Client: The target is a ketosteroid isomerase-like protein: MKQLWFLLLCCLVLSSCAEEKETEQAVDLEAEKEALMEASRDWANSTTNEEYLSYWHEDAILLPQGRPALRGHDEIMAMLKETDSIPGWSVDWEPYEAHISESGDMGYLLERTLFTWNDSTGQLQKNYMNAVTIWKKQPDGSWKNVVDINTSDPTMTSIR

The starting design is a 64-residue minibinder: GLKLFLVVLSFMTPPDDKYQASQLYLDRLEANPGAEGAEEKIKEIKAVMAELEEEMEAQAAAAQ

The two are predicted to dock like this:
Amino acid sequence: MKQLWFLLLCCLVLSSCAEEKETEQAVDLEAEKEALMEASRDWANSTTNEEYLSYWHEDAILLPQGRPALRGHDEIMAMLKETDSIPGWSVDWEPYEAHISESGDMGYLLERTLFTWNDSTGQLQKNYMNAVTIWKKQPDGSWKNVVDINTSDPTMTSIR
Amino acid sequence: GLKLFLVVLSFMTPPDDKYQASQLYLDRLEANPGAEGAEEKIKEIKAVMAELEEEMEAQAAAAQ
């Protein structure tokens, strides 16, 4: 009687752990979408090139429209430094749609991106682009961008 | 370098703004003529600027 009770208790505990894991993953997908959206917003608020780069995976790929891919932190940092030669250069974006894999290990965002600069007369100029950003969940629970794709959208007039 | 600068230009739209940014890049190269590869980069950016001039002419014609 005592050993039957122990076996029954162990089975119930194991079933509860398995069900909690499965239920937690299913419920957490909405929380992961919110976390990924917030990671992108925090990225947009970066104040240094080093902070900006910290959101990129070390194997990240930037796919600019009509130009060769940039791969890894060194090429992306070098691109950021080239923007120093453009008066008034700024980039802002807002994620508007998030999708997470069933296992929660990857996700992607649809984003509206705004590039700004000053033209030769000192007037502010703007270019709006769609962006798709693909992210991997890290072992520490943070999100890092692995692919960033930009495409033109001449119909876009705001990011928010 | 120039490859990376051209990626930055891909985020701009009007060719006259790209031309102005390219002129600033060219001015920087010409101010430092002893820099490694400066002569090759000057030749390349001038070719890009010539292409942008053609785009600016095409846009001006389409706007009329």
């Amino acid at each position: 009687m005592k050993q039957l009770w122990f076996l029954l208790l162990c089975c119930l505990v194991l079933s509860s752990c398995a069900e909690e894991k499965e239920t937690e993953q299913a419920v957490d997908l909405e929380a992961e979408k919110e976390a990924l959206m917030e990671a992108s917003r925090d990225w947009a608020n970066s104040t240094t090139n080093e902070e900006y780069l910290s959101y990129w995976h070390e194997d990240a790929i930037l796919l600019p429209q009509g130009r060769p891919a940039l791969r890894g932190h060194d090429e992306i940092m070098a691109m950021l430094k080239e923007t120093d030669s453009i008066p008034g250069w700024s980039v802002d974006w807002e994620p508007y749609e998030a999708h997470i894999s069933e296992s929660g290990d990857m996700g992607y965002l649809l984003e509206r991106t705004l590039f700004t600069w000053n033209d030769s007369t000192g007037q502010l100029q703007k270019n709006y682009m769609n962006a798709v950003t693909i992210w991997k969940k890290q072992p520490d629970g943070s999100w890092k961008n692995v692919v960033d794709i930009n495409t033109s959208d001449p119909t876009m007039t705001s990011i928010r | 370098g120039l490859k990376l600068f051209l990626v930055v230009l891909s985020f701009m739209t009007p060719p006259d703004d790209k031309y102005q940014a390219s002129q600033l890049y060219l001015d920087r190269l010409e101010a430092n003529p002893g820099a490694e590869g400066a002569e090759e980069k000057i030749k390349e950016i001038k070719a890009v600027m010539a292409e942008l001039e053609e785009e600016m002419e095409a846009q001006a014609a389409a706007a009329q």

Where do they meet?

Consultant: The binder's first helix lays Leu4, Val7, Val8 and Phe11 on a largely hydrophobic target surface that includes Leu70, Met79, Ile86, Trp89 and Phe115. The following loop and second helix reach target Trp117, Ser120 and Pro87. All structures and binding effects here come from prediction, not measurement.

Client: What does V8I do in the first round?

Consultant: It is predicted to impair binding. Binder Val8 nestles against target Thr83, Ile86 and Trp89, and the variant has no reliable placement. Isoleucine adds just one carbon, which suggests a tight fit here.

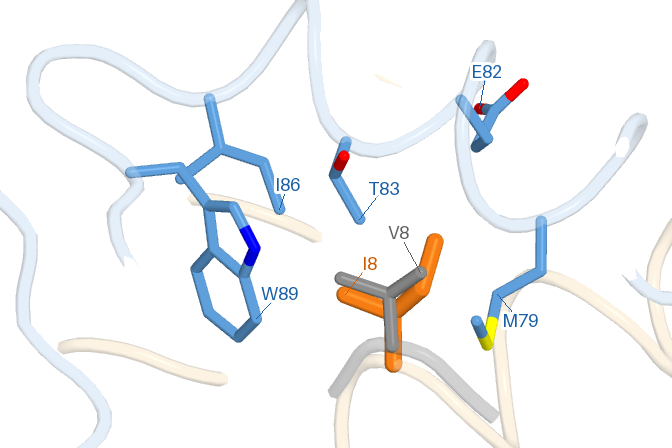
V8I beside target Met79, Glu82, Thr83, Ile86 and Trp89, with the old side chain gray, the new one orange and target residues blue. Only one of the repeated predictions is pictured each time, with dashes for its possible hydrogen bonds; the text follows the consensus of the predictions, so the two can differ.

Client: And F11G/Y25T?

Consultant: The predicted effect is strongly negative. Binder Phe11 lies against target Pro64, Trp89, Phe115 and Asn150, while binder Tyr25 only grazes target Glu82. No dependable complex emerges. Glycine probably empties an aromatic pocket and loosens the helix, but either mutation could contribute.

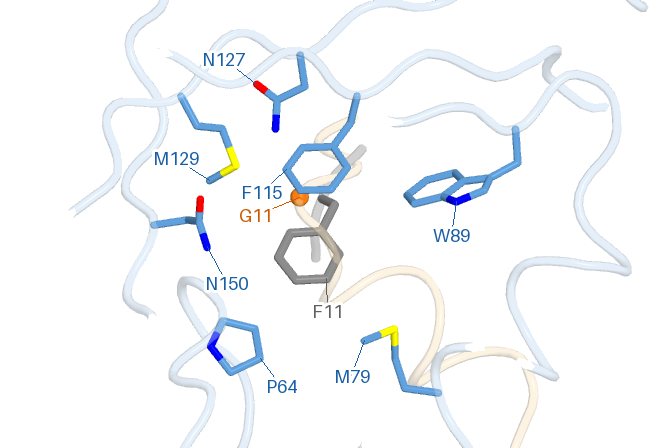
F11G among target Pro64, Trp89, Phe115, Asn127 and Asn150.

Client: How does K3L fare?

Consultant: It is disfavored by the calculation. Binder Lys3, early in the first helix, forms a salt bridge with target Glu75. The variant's position is uncertain, but leucine cannot pair with a charge, which may explain the loss.

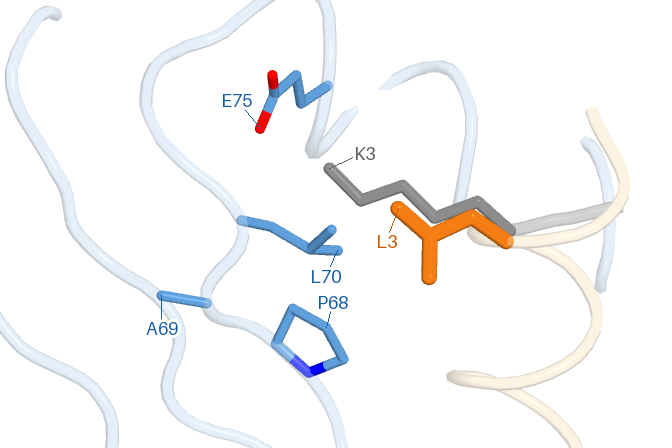
K3L near target Pro68, Ala69, Leu70 and Glu75.

Client: What about Q20H, on the second helix?

Consultant: The modelled interface improves, so this becomes the incumbent, the design that further mutations build on. Glutamine and histidine both rest on target Ser120, while binder Thr13 loses its packing on target Asn127. These contacts do not explain the gain.

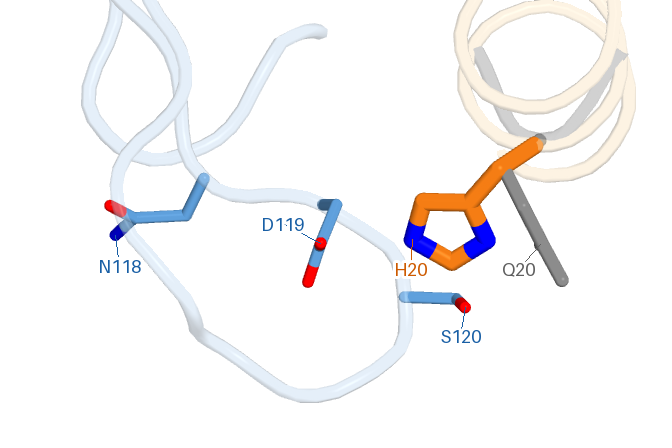
Q20H beside target Asn118, Asp119 and Ser120.

Client: What comes of G1R/V7M?

Consultant: That variant is predicted to bind far worse. Binder Gly1 only brushes target Glu82, whereas binder Val7 sits among target Pro64, Leu70 and Met79. A long methionine may crowd that spot, though with two mutations and no trustworthy pose the cause stays open.

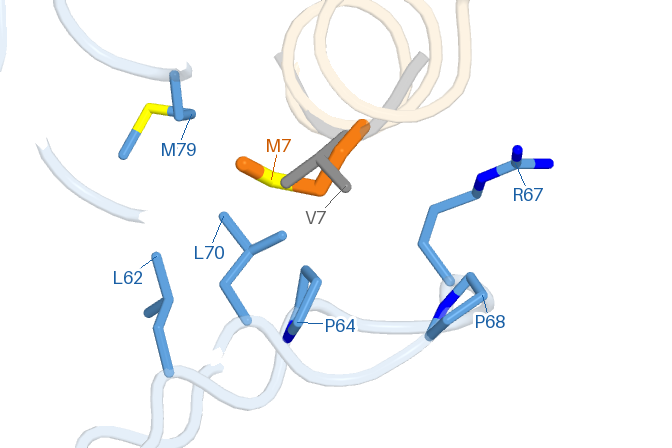
V7M among target Pro64, Arg67, Leu70 and Met79.

Client: And T13L, in the loop?

Consultant: The calculation strongly disfavors it. Binder Thr13 makes only glancing contact with target Trp117 and Asn127, too little to explain why the variant finds no clear placement. Perhaps the small polar side chain supports the loop's shape.

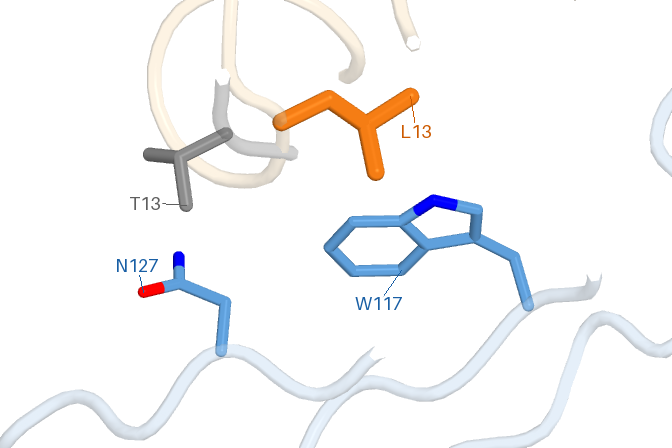
T13L laid onto the earlier design's pose, near target Trp117 and Asn127.

Client: How about M12F/H20Y?

Consultant: The predicted effect is negative. Binder Met12 lies against target Ile86, Trp89 and Trp117, and binder His20 against target Ser120; the new contacts are uncertain. A rigid ring may fit between the tryptophans less easily than methionine, but this round cannot separate the mutations.

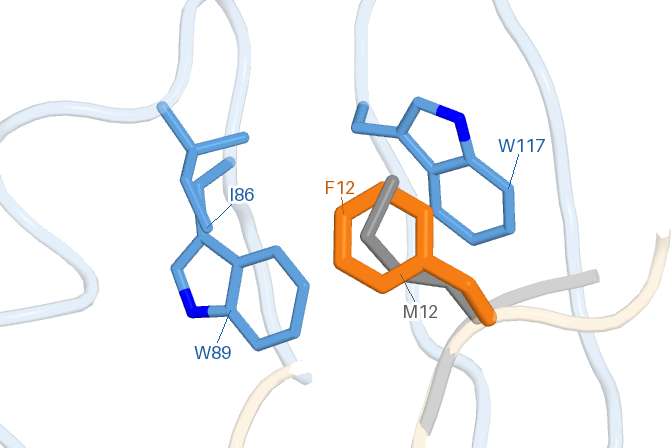
M12F beside target Ile86, Trp89 and Trp117.

Client: What happens with K3E/H20Y?

Consultant: The pair is predicted to improve binding, and both join the incumbent. Binder Glu3 trades lysine's salt bridge to target Glu75 for one to Arg67, and touches target Pro68. Binder Tyr20 spans target Asp119 and Ser120, and binder Val7 now reaches target Arg67. Neither mutation earns the credit alone, although M12F now looks the likelier culprit in the previous round.

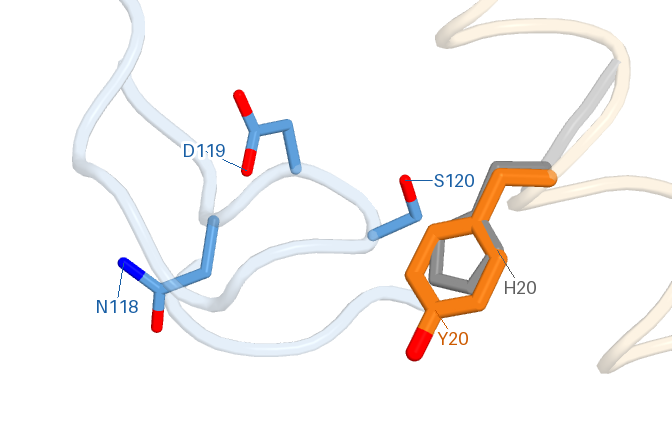
H20Y beside target Asn118, Asp119 and Ser120.

Client: Does L6G change anything?

Consultant: Predicted binding stays about level, so the incumbent stands. Binder Leu6 leans on target Arg67, which glycine scarcely reaches. Binder Glu3 also loses its contacts with target Arg67 and Pro68, suggesting that its salt bridge is not essential.

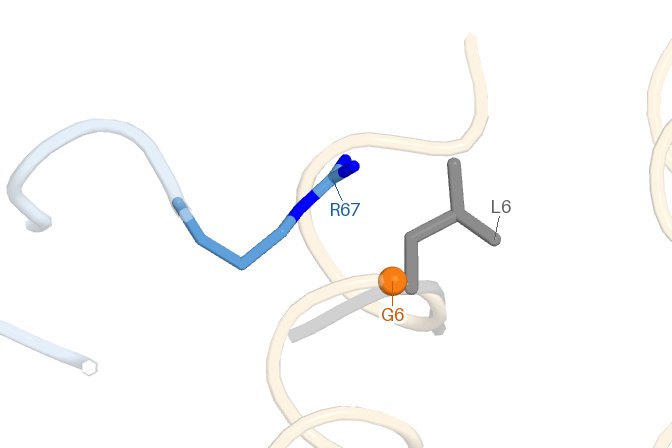
L6G next to target Arg67.

Client: And Y25S?

Consultant: The modelled interface deteriorates sharply. Binder Tyr25 only skims target Glu82 and Ser85, and serine makes no lasting contact, so direct packing explains little. Binder Val8 also loses target Trp89, hinting that the ring helps hold the binder's helices in position.

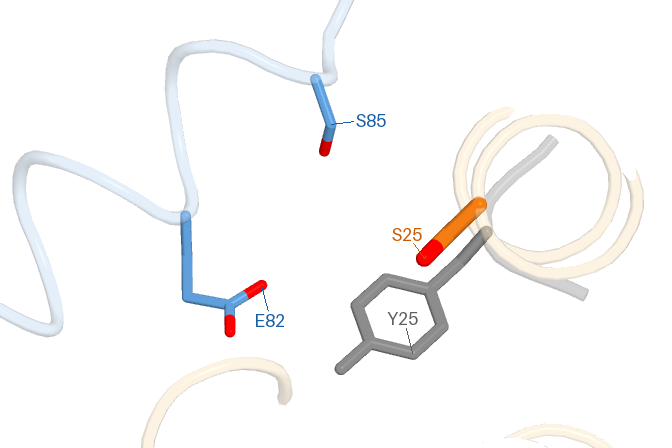
Y25S near target Glu82 and Ser85.

Client: What does A21K do?

Consultant: It is predicted to impair binding severely. Binder Ala21, on the second helix, lies just within reach of target Ile86. The variant cannot be placed reliably; a long, charged side chain probably suits that hydrophobic neighbor poorly.

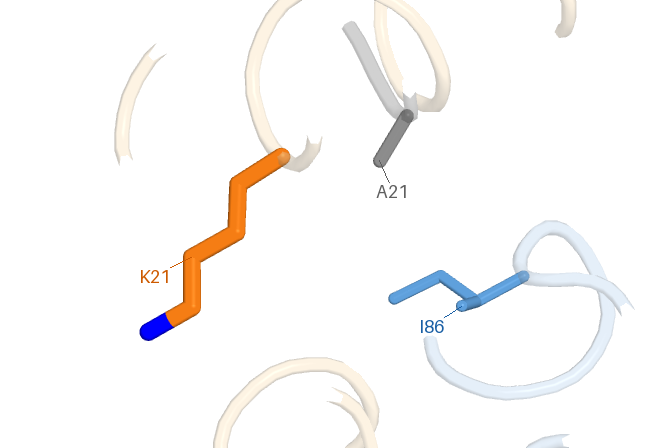
A21K laid onto the earlier design's pose, beside target Ile86.

Client: How does D17E/R28H turn out?

Consultant: It is heavily disfavored by the calculation. Binder Asp17 hydrogen-bonds to target Trp117, close to the like-charged target Asp119, and binder Arg28 rests on target Ser85. A longer acid might disturb that bond or add repulsion, and histidine has less reach than arginine. Without a credible pose, both remain conjecture.

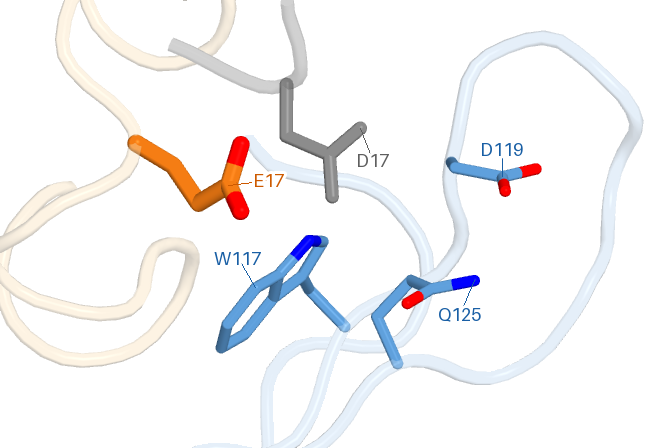
D17E laid onto the earlier design's pose, near target Trp117, Asp119 and Gln125.

Client: What about L4P?

Consultant: This variant is predicted to bind better and becomes the incumbent. Binder Pro4 keeps leucine's contacts with target Ala78 and Met79 but gives up Leu70. Binder Phe5 gains target Glu82, while binder Phe11 and Met12 lose target Pro64 and Trp89, respectively. Proline is often tolerated in a helix's first turn and may reseat this one, but the contacts alone do not explain the gain.

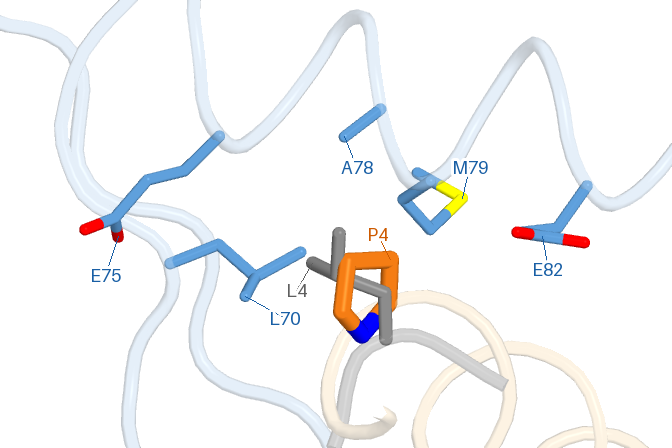
L4P among target Leu70, Ala78, Met79 and Glu82.

Client: And L6F?

Consultant: The predicted effect is neutral, and the binder keeps Leu6. Phenylalanine rests on target Arg67 as leucine does. Elsewhere, gains such as a hydrogen bond from binder Tyr25 to target Glu82 come with lost contacts at binder Thr13 and Pro14.

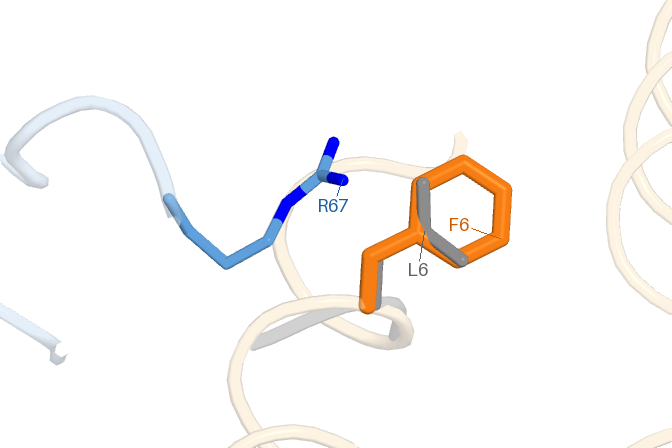
L6F next to target Arg67.

Client: How does F11Y compare?

Consultant: The modelled interface is about as good, so the mutation is not carried forward. Either ring sits against target Trp89, Phe115 and Asn150, with the same backbone hydrogen bond to target Asn127. The pocket appears to accept the hydroxyl without rewarding it.

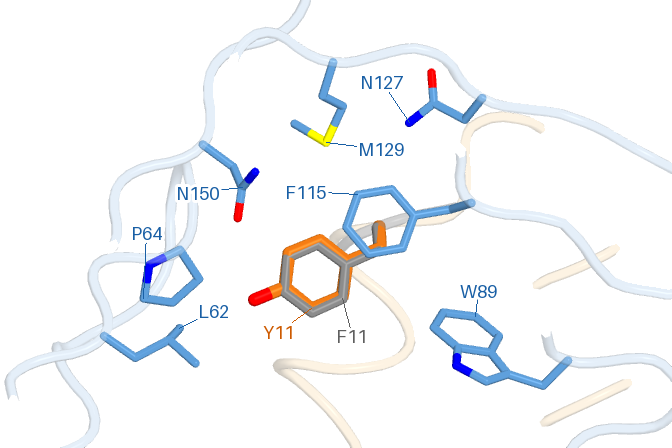
F11Y among target Trp89, Phe115, Asn127 and Asn150.

Client: What of M12L?

Consultant: The calculation has no real preference, and the incumbent stays. Binder Met12 now lies on target Trp117 alone, whereas leucine also reaches Ile86 and Trp89. Other contacts appear too, but binder Pro14 loses target Trp117. Wider contact need not improve predicted binding.

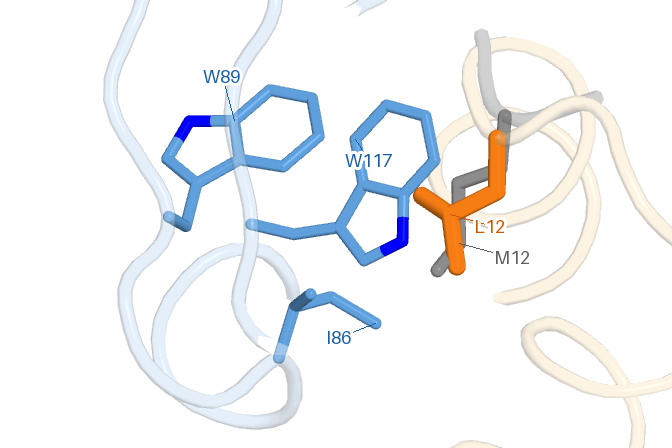
M12L beside target Ile86, Trp89 and Trp117.

Client: And L6Q/A21I?

Consultant: Predicted binding is essentially unchanged, so neither is kept. Binder Gln6 adds a hydrogen bond to target Arg67, and binder Ile21 settles against target Ile86, while binder Val8 and Thr13 lose target Glu82 and Asn127, respectively. Tolerance of isoleucine suggests that lysine's trouble at this position is charge or length.

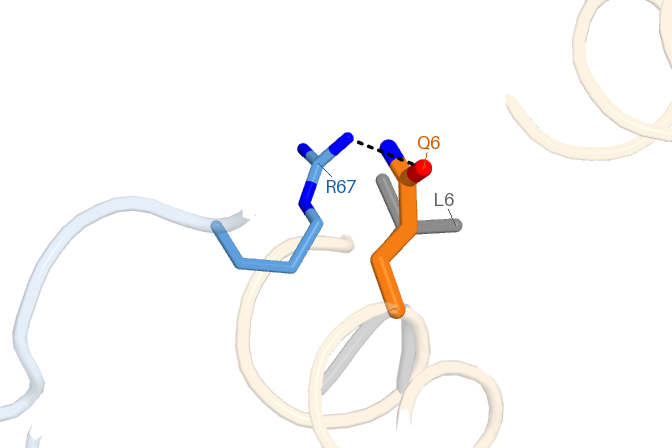
L6Q next to target Arg67.

Client: What does R28K do?

Consultant: It is predicted to bind about equally well, leaving the incumbent in place. Binder Arg28 forms a salt bridge with target Glu82 and a hydrogen bond with Ser85; lysine merely grazes the latter. A new hydrogen bond from binder Tyr25 to target Glu82 may compensate.

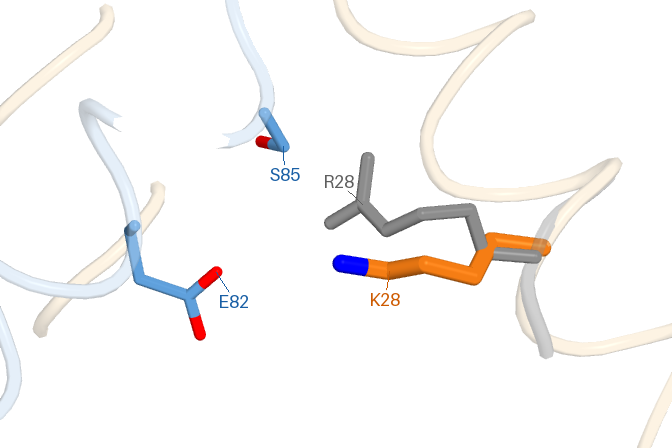
R28K near target Glu82 and Ser85.

Client: How about V8F/Y20L?

Consultant: The modelled interface deteriorates greatly. Binder Phe8 retains target Glu82, Thr83, Ile86 and Trp89 but loses valine's contact with Met79. Binder Leu20 keeps target Ser120 without Asp119, and binder Leu24 leaves target Pro87. Excess bulk at binder position 8 would agree with V8I, though losing the tyrosine may also matter.

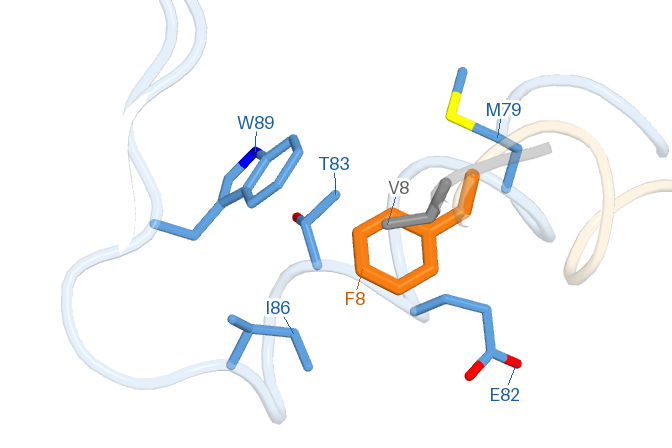
V8F among target Met79, Glu82, Thr83, Ile86 and Trp89.

Client: Which design comes out best overall?

Consultant: The one carrying K3E/L4P/Q20Y, which has a confidently modelled interface and is predicted to bind far better than the start: GLEPFLVVLSFMTPPDDKYYASQLYLDRLEANPGAEGAEEKIKEIKAVMAELEEEMEAQAAAAQ

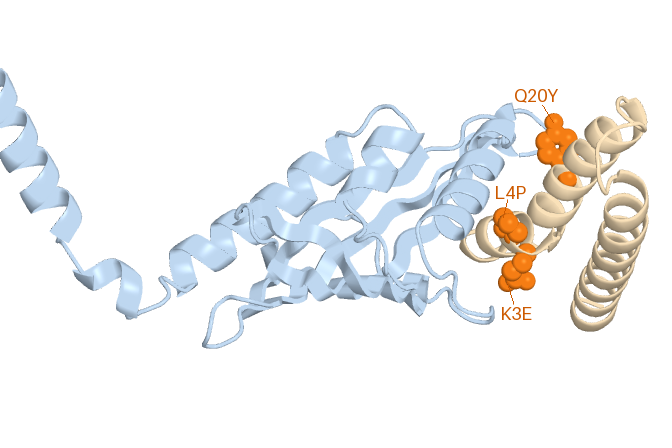
The final complex, with the target pale blue, the binder pale orange and the side chains of K3E/L4P/Q20Y as orange spheres.

Client: So what does this target want from a binder?

Consultant: The predictions favor a closely fitted hydrophobic core: compact valines at binder positions 7 and 8 around target Met79, and an aromatic ring at 11 against target Trp89 and Phe115. Around target Trp117, they favor methionine or leucine at binder position 12 and keeping the hydrogen-bonding Asp17.

At the edges, they favor binder Pro4 against target Ala78 and Met79, a ring at binder position 20 by target Ser120, and binder Glu3 facing target Arg67, though glutamate's benefit appears only together with tyrosine at 20. Binder position 6 is permissive, and 28 accepts arginine or lysine.

The predictions argue against extra bulk at binder position 8, leucine at 3 and lysine at 21. They also favor keeping binder Thr13 and Tyr25, where the replacements tried are costly despite little direct contact with the target.